# Fitting an antibody to a NIPSNAP domain protein

The target is a NIPSNAP domain-containing protein from a Candidatus Rokubacteria bacterium; the sequence may cover just one domain.

Target sequence: MGRIISIHEYDVKPGISAEQFEHALRDAEARGLLQLPGLVAHHFVKGAKGVRSGAYAAVWIYESREAWERLWGTPEHPRPPQEYPDTWKVWEEELLAPLLRDHPDRTRFTAYEELKGFGAG

The site spans helices and neighbouring loops, mixing charged side chains with hydrophobic ones. The binder is an antibody Fv, made of a heavy and a light variable domain.

Starting design: VH: QVQLQQPGAELVKPGASVKLSCKASGYTFTDHVMHWVKQRPGHGLEWIGEIHPRYGVINYNEKIQKKATLTADKSSSTAFMQLSSLTSEDSAVYYCARRNMFTGSVVWGAGTTVTVSS VL: DILLTQSPAILSVSPGERVSFSCRASQSVNGILHWYQQRTNGSPRLLIKYATQLASGIPSRFSGSGSGTDFTLSINSVESEDIANYYCQQSYSYPKTFGSGTKLEIK

Predicted complex (target, then binder):
Amino acid sequence: MGRIISIHEYDVKPGISAEQFEHALRDAEARGLLQLPGLVAHHFVKGAKGVRSGAYAAVWIYESREAWERLWGTPEHPRPPQEYPDTWKVWEEELLAPLLRDHPDRTRFTAYEELKGFGAG
Amino acid sequence: QVQLQQPGAELVKPGASVKLSCKASGYTFTDHVMHWVKQRPGHGLEWIGEIHPRYGVINYNEKIQKKATLTADKSSSTAFMQLSSLTSEDSAVYYCARRNMFTGSVVWGAGTTVTVSS
Amino acid sequence: DILLTQSPAILSVSPGERVSFSCRASQSVNGILHWYQQRTNGSPRLLIKYATQLASGIPSRFSGSGSGTDFTLSINSVESEDIANYYCQQSYSYPKTFGSGTKLEIK
Repeated sequence: MGRIISIHEYDVKPGISAEQFEHALRDAEARGLLQLPGLVAHHFVKGAKGVRSGAYAAVWIYESREAWERLWGTPEHPRPPQEYPDTWKVWEEELLAPLLRDHPDRTRFTAYEELKGFGAG
Repeated sequence: QVQLQQPGAELVKPGASVKLSCKASGYTFTDHVMHWVKQRPGHGLEWIGEIHPRYGVINYNEKIQKKATLTADKSSSTAFMQLSSLTSEDSAVYYCARRNMFTGSVVWGAGTTVTVSS
Repeated sequence: DILLTQSPAILSVSPGERVSFSCRASQSVNGILHWYQQRTNGSPRLLIKYATQLASGIPSRFSGSGSGTDFTLSINSVESEDIANYYCQQSYSYPKTFGSGTKLEIK
């Protein structure tokens, strides 16, 4: 089974500067809040062009569907938010929530399953 | 150890303003959020707002008519709450509380008793 | 605003008994609910964070459970030092709100 690639699109609260938001992202990384079993990489990105120009997103890359489902449940039986990893709860509730227009659980996201046998590498 | 120092009492007249202080020690002041909570005699706890000193972000309880203005002085590690246009309904104990942004743990000050009296 | 309803207002138990405190939220708070103890003339003290996590330095006789809108704080064997008011508090949605409280009395 392929990797899971999840993209979370952030709408930053008006009045929050790029420096303020990016500082909080750096703090989350420095404190190890984004280290989860089966999460093998993440990328914080800013829209360079298109409808999300200037807007932030996070790309979350999981080693497998099985690892992703261990963390978050299946699409049919999702893990309740109260059962999320402790560090993820802190990330969402203590760092993101004060900086976003809406609560992080209203964050627009899609989790994609990687199609095996494609790409250059 | 984490400590939050608040003055014990403030006696003020109706219509005046008061600025309450909360001096933090035992942690890096800018690393964590400071909350303010009101408790009137015979009433429960009411959240007033929060300030994030590093990020400069402030969130208020809009239900309370924006009675409060939150500020922070990084150089003195002190959070402030100014209460304006005081009435008898503002007589309460006001707590500051520091929430650890990375663990969710909380430490409370001893509170300041504000008495609004003619 | 998310209303947190605590009832009854008063619980009266004997030393050594198990007691449970109930907190009901007007909508789901996704487990972002905390429990505080406040003794007479004291400051609130965090007991349980995120519905189930025991705060540092809190005796293991305290525990938290629940999900969605219904949450419970339990004391396995009540001690005289547990005489206090107990409040739930949600930090899921702005404004952050507290329950009305339940007073614990020891017979």

Every structure and binding effect described here is computed, not measured. Residues are numbered sequentially along each chain, without an antibody numbering scheme. Binder residues are labelled heavy or light, and all others belong to the target. Each trial modifies the best design so far, called the reference, and is compared with it.

## Trial 1: heavy position 101

Is histidine in place of heavy Met101, in CDR-H3, enhancing, neutral or detrimental for affinity?

Prediction: Detrimental. The methionine rests against the target's Glu94 and Leu95. Histidine lies against Val90, Glu93 and Glu94 instead, with a backbone hydrogen bond to Glu94. Neighbouring contacts shift too: heavy His32 gains a hydrogen bond to Glu94, while heavy Asp31 loses its salt bridge to Arg31. A flexible, nonpolar chain may suit this helix better than a rigid, polar ring. Methionine stays.

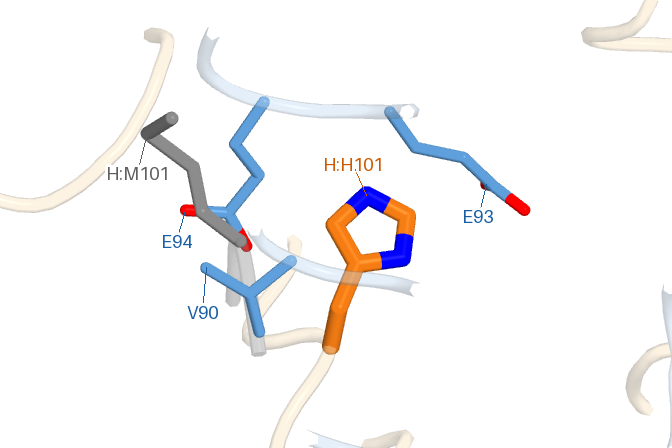
Histidine (orange) in place of heavy Met101 (gray, overlaid on the new pose), with target Val90, Glu93 and Glu94 in blue. Dashes in these pictures mark polar contacts in a single prediction; the discussion ignores those that don't recur across predictions.

## Trial 2: light position 30

Is glycine in place of light Asn30, in CDR-L1, an upgrade over the reference?

Prediction: No, it is a large downgrade. The asparagine touches the target's Pro81, hydrogen-bonds to Asp105 and pairs its backbone with that of Gln82. The variant has no reliable modelled pose. Glycine removes the side chain and adds flexibility, which plausibly loosens this anchor, and asparagine is kept.

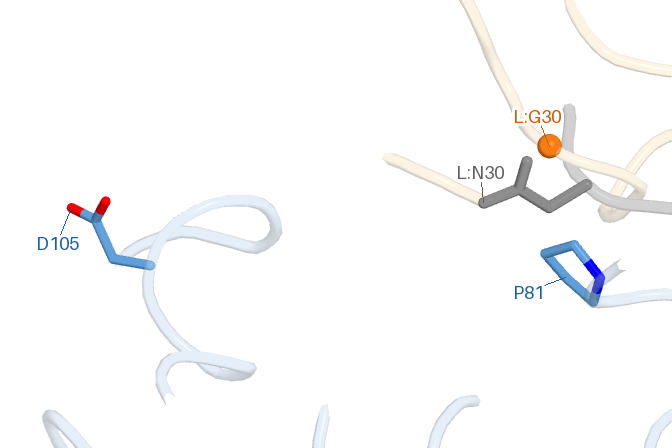
Glycine in place of light Asn30, with target Pro81 and Asp105.

## Trial 3: light position 92

In what direction, if any, does glutamine in place of light Tyr92, in CDR-L3, move binding?

Prediction: Sharply downward. The tyrosine lies against the target's His103 and Asp105 and forms hydrogen bonds with both. With glutamine, the binder cannot be placed confidently. A slender polar chain may be a poor substitute for the ring's broad packing surface. The reference stands.

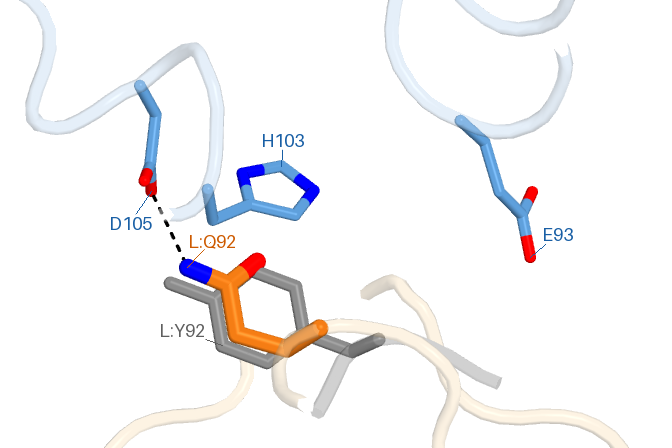
Glutamine in place of light Tyr92, with target Glu93, His103 and Asp105.

## Trial 4: light positions 91 and 92

Are tyrosine in place of light Ser91 and leucine in place of light Tyr92, together, a favourable change?

Prediction: No, strongly unfavourable. The serine only grazes the target's Glu93, while its neighbour engages His103 and Asp105. No trustworthy pose emerges for the pair. A bulky ring might crowd the serine's space, but the two CDR-L3 mutations cannot be judged separately here. Both are dropped.

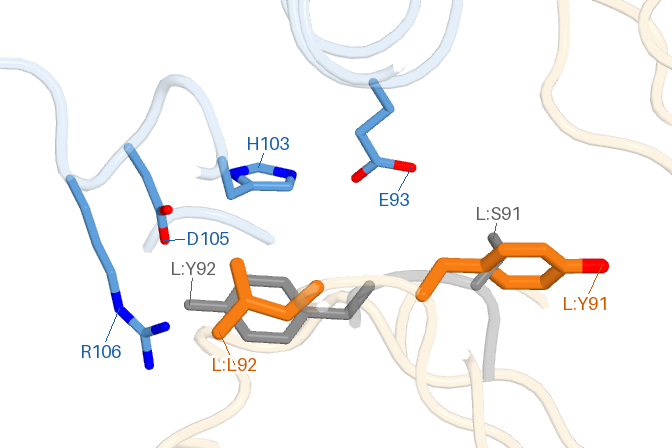
Tyrosine in place of light Ser91 and leucine in place of light Tyr92, with target Glu93, His103, Asp105 and Arg106.

## Trial 5: heavy position 102 and light position 92

With isoleucine in place of heavy Phe102 and phenylalanine in place of light Tyr92, is binding better or worse?

Prediction: Much worse. Heavy Phe102, in CDR-H3, sits against the target's Asp27, Arg31, Leu33 and Leu95, and the light-chain mutation removes a hydroxyl near Asp105. The variant's pose is uncertain, so there are no new contacts to show which change matters. Neither is kept.

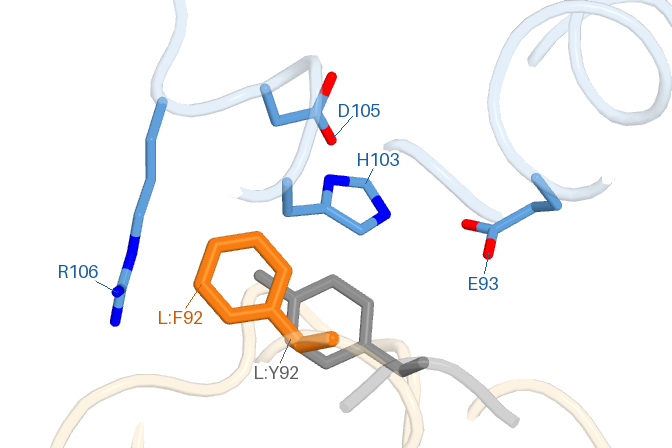
Phenylalanine in place of light Tyr92, with target Glu93, His103, Asp105 and Arg106.

## Trial 6: light position 32

How should we classify tyrosine in place of light Ile32, in CDR-L1: enhancing, neutral or detrimental?

Prediction: Strongly enhancing. Isoleucine reaches only the target's Glu93. Tyrosine spans Pro81, Glu93, His103 and Asp105, and hydrogen-bonds to Asp105. Its ring probably fills space the shorter side chain leaves open, linking a helix to the loop nearby.

The heavy chain also resettles: heavy Tyr55 meets Leu95, heavy Val57 meets Pro98 and heavy His32 bonds to Glu94, while the salt bridge from heavy Asp31 to Arg31 is lost. This variant becomes the reference.

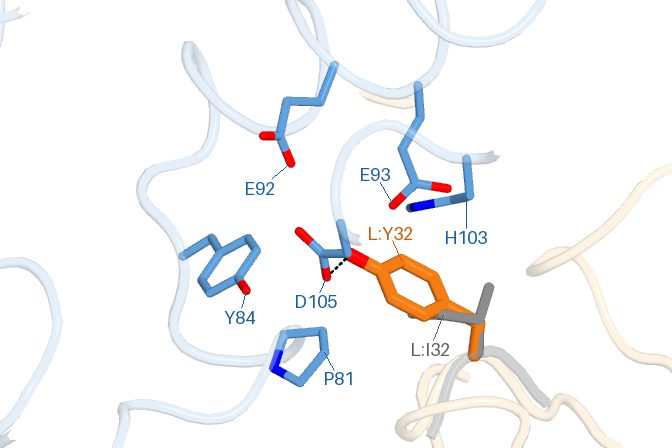
Tyrosine in place of light Ile32 (overlaid on the new pose), with target Pro81, Tyr84, Glu92, Glu93, His103 and Asp105.

## Trial 7: light position 94

Does tryptophan in place of light Tyr94, in CDR-L3, count as an upgrade?

Prediction: No, a steep downgrade. Tyrosine rests on the target's Pro98. Tryptophan trades that contact for a hydrogen bond to the backbone of target Arg101, and heavy Met101 loses its backbone bond to Glu94. The larger ring may fit poorly and disturb the seating of the other loops. Tyrosine remains.

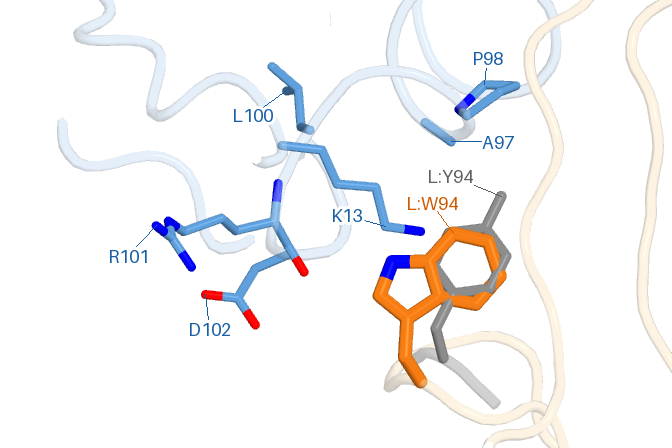
Tryptophan in place of light Tyr94, with target Lys13, Ala97, Pro98, Leu100, Arg101 and Asp102.

## Trial 8: light position 92

Now that light Tyr32 is present, which way does glutamine in place of light Tyr92 move binding?

Prediction: Downward. In this reference, light Tyr92 lies against the target's His103 and Arg106; glutamine keeps only Arg106. Light Tyr32 loses its hydrogen bond to Asp105, and light Thr52 its bond to Gln82, although heavy Phe102 gains some packing. The penalty is milder than before, and may reflect lost cover over His103. The mutation is set aside.

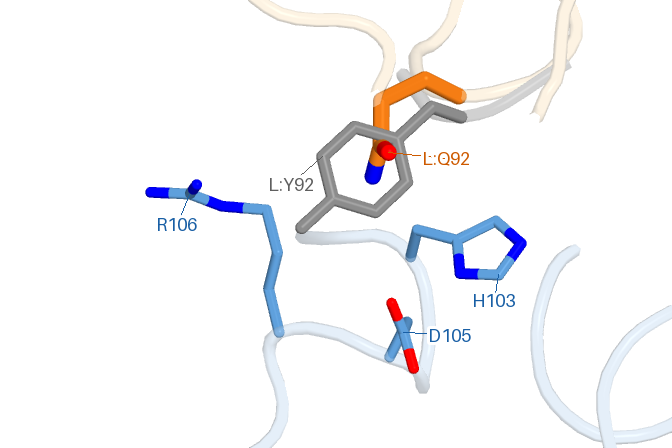
Glutamine in place of light Tyr92, with target His103, Asp105 and Arg106.

## Trial 9: heavy position 101 and light position 32

Could arginine in place of heavy Met101, with isoleucine in place of light Tyr32, be favourable?

Prediction: No, very unfavourable. The methionine now lies along the target's Val90, Glu93 and Glu94, where a positive charge might seem welcome. The variant, however, yields no dependable pose. It also gives up the tyrosine's broad contacts, so arginine's own effect is unknown. The reference is unchanged.

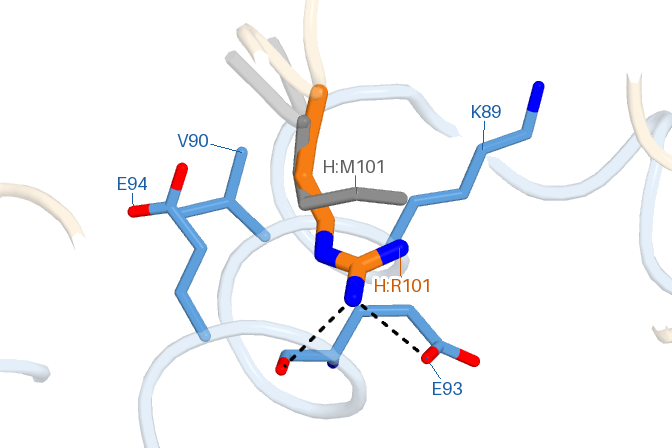
Arginine in place of heavy Met101, with target Lys89, Val90, Glu93 and Glu94.

## Trial 10: heavy position 102

Does the variant with alanine in place of heavy Phe102 bind better or worse than the reference?

Prediction: Better. The phenylalanine by now sits against the target's Asp86 and Val90, away from its starting partners. Alanine merely brushes those two and Glu94. Heavy Met101 gains contact with Lys89, and heavy Arg54 with Asp27, while light Tyr50 leaves Glu93 and light Thr52 loses its bond to Gln82. Removing the ring may let neighbouring residues settle more comfortably against the helices. Alanine is carried forward.

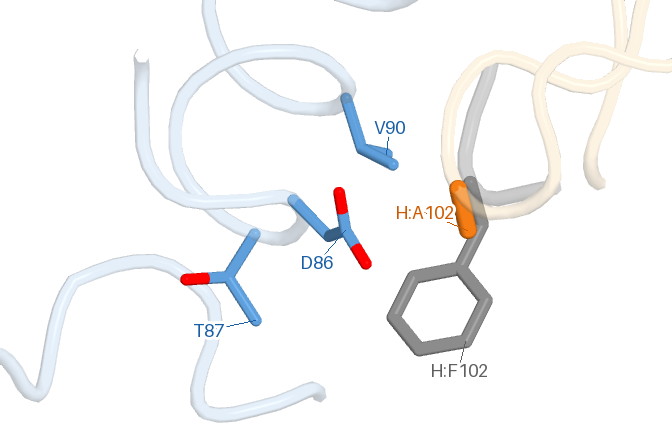
Alanine in place of heavy Phe102, with target Asp86, Thr87 and Val90.

## Trial 11: heavy position 57

What is the effect of isoleucine in place of heavy Val57, in CDR-H2: enhancing, neutral or detrimental?

Prediction: Detrimental. Both side chains meet the target's hydrophobic Ile16, Pro98 and Leu99, so the extra carbon finds no new partner. Heavy Tyr55 loses its backbone hydrogen bond to Gln20, though light Thr52 regains its bond to Gln82. Valine may already fill this patch, with isoleucine nudging the loop aside. Valine is retained.

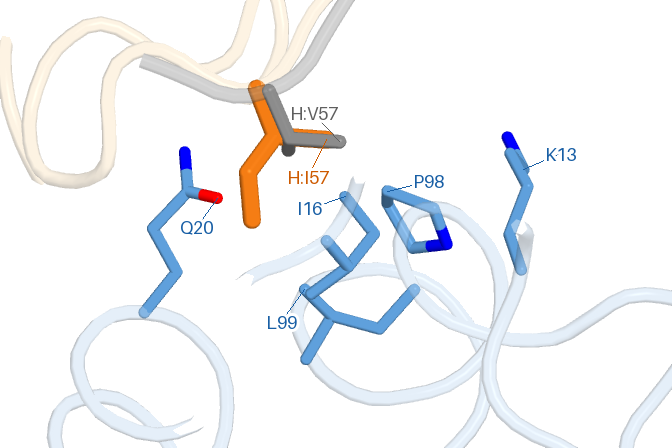
Isoleucine in place of heavy Val57, with target Lys13, Ile16, Gln20, Pro98 and Leu99.

## Trial 12: heavy position 54 and light position 31

Taken together, are lysine in place of heavy Arg54 and threonine in place of light Gly31 an upgrade?

Prediction: Yes, an upgrade. In CDR-H2, lysine does what arginine did, touching the target's His23 and forming a salt bridge with Asp27, still near the like charge of Arg31. In CDR-L1, glycine has no lasting contact, whereas threonine both touches and hydrogen-bonds to Gln82. Heavy Asp31 also comes to rest against Arg31. The new grip on Gln82 is a plausible contributor, but neither mutation is tested alone. Both join the reference.

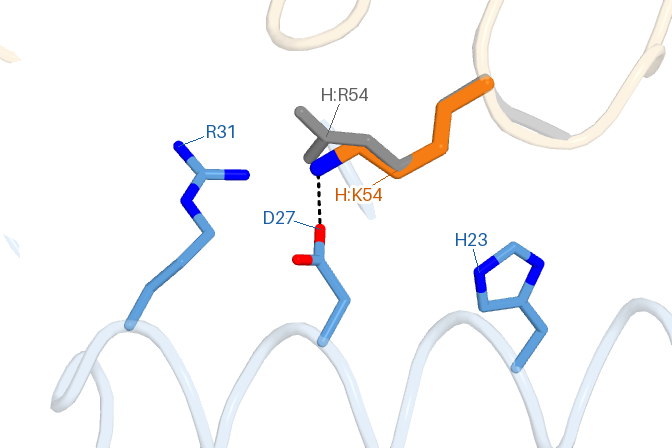
Lysine in place of heavy Arg54, with target His23, Asp27 and Arg31.

## Trial 13: heavy position 55

Where does asparagine in place of heavy Tyr55, in CDR-H2, take binding: up, down or nowhere?

Prediction: Down. The tyrosine covers the target's His23, Ala24, Asp27 and Leu95, with a hydrogen bond to Asp27 and a backbone bond to Gln20. Asparagine retains only the His23 contact, and heavy Val57 slips off Ile16. The small amide seems too short to bridge the two helices. Tyrosine stays.

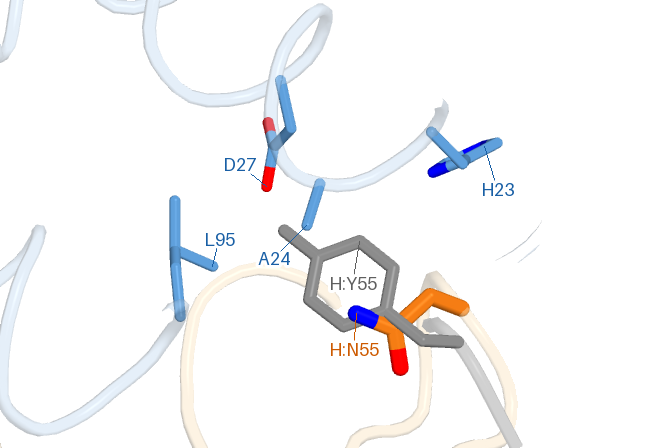
Asparagine in place of heavy Tyr55, with target His23, Ala24, Asp27 and Leu95.

## Trial 14: light position 92

Can we call leucine in place of light Tyr92, on its own, a favourable change?

Prediction: It is neutral, neither favourable nor harmful. Leucine keeps the tyrosine's contacts with the target's His103 and Arg106, and light Ser93 adds a hydrogen bond to Arg106. In this background, nonpolar bulk appears sufficient without an aromatic ring. With no clear gain, the reference stands.

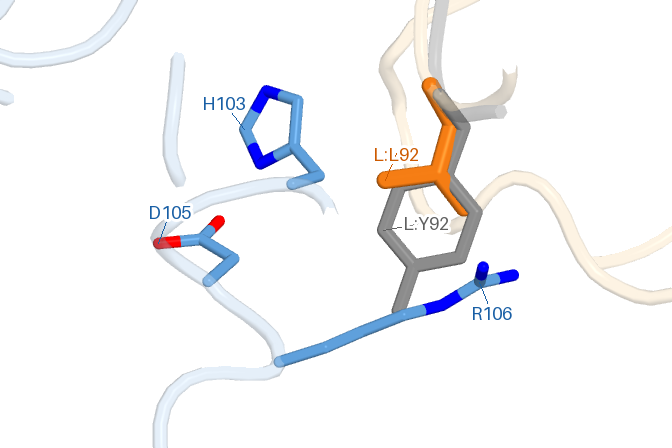
Leucine in place of light Tyr92, with target His103, Asp105 and Arg106.

## Trial 15: light position 92

With phenylalanine in place of light Tyr92 as the only mutation, does binding improve or drop?

Prediction: Neither; it is about the same. Both rings lie against the target's His103 and Arg106, suggesting that the hydroxyl adds little here. This does not clear phenylalanine or leucine of a part in trials 4 and 5, which use a different reference. Tyrosine is kept.

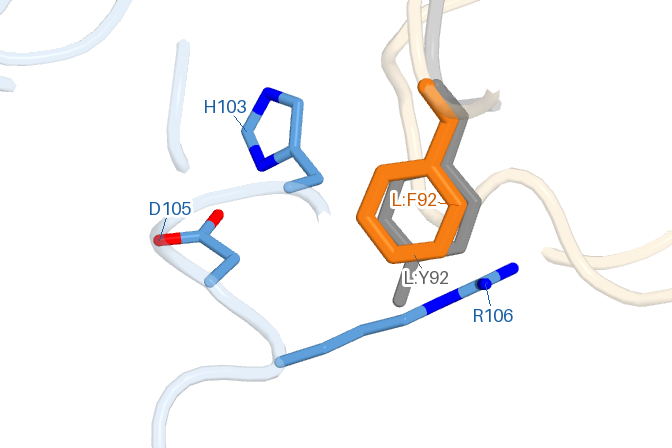
Phenylalanine in place of light Tyr92, with target His103, Asp105 and Arg106.

## The resulting design

The best design overall comes from trial 12 and carries light Thr31, light Tyr32, heavy Lys54 and heavy Ala102. Its interface is modelled with confidence, and it is predicted to bind far better than the start.

Final design: VH: QVQLQQPGAELVKPGASVKLSCKASGYTFTDHVMHWVKQRPGHGLEWIGEIHPKYGVINYNEKIQKKATLTADKSSSTAFMQLSSLTSEDSAVYYCARRNMATGSVVWGAGTTVTVSS VL: DILLTQSPAILSVSPGERVSFSCRASQSVNTYLHWYQQRTNGSPRLLIKYATQLASGIPSRFSGSGSGTDFTLSINSVESEDIANYYCQQSYSYPKTFGSGTKLEIK

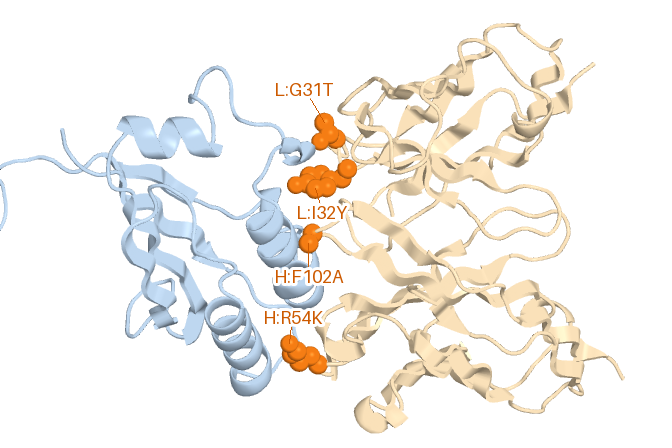
The whole final complex, with the target pale blue, the binder pale orange and side chains that differ from the start as orange spheres.

## What this target wants

On the light chain, the predictions favour a tyrosine at position 32, spanning the target's Pro81, Glu93, His103 and Asp105. This is the largest predicted gain, and the packing persists in the final model even though its hydrogen bond does not. Beside it, light Asn30 bonds to Asp105 and light Thr31 to Gln82. Light position 92 suits a sizeable hydrophobic side chain against His103 and Arg106, with tyrosine, phenylalanine and leucine comparable once the other mutations are present.

On the heavy chain, they favour Tyr55 bridging the target's helices, a compact Val57 on the Ile16, Pro98 and Leu99 patch, Met101 along the helix from Lys89 to Glu94, and a small residue at 102. Heavy position 54 keeps a positive charge facing Asp27, though lysine's benefit cannot be separated from that of light Thr31.

The predictions argue against stripping anchors, as with light Gly30 or heavy Asn55, and against polar replacements such as light Gln92 or heavy His101. They also discourage extra bulk where the fit seems already snug, as with light Trp94 or heavy Ile57.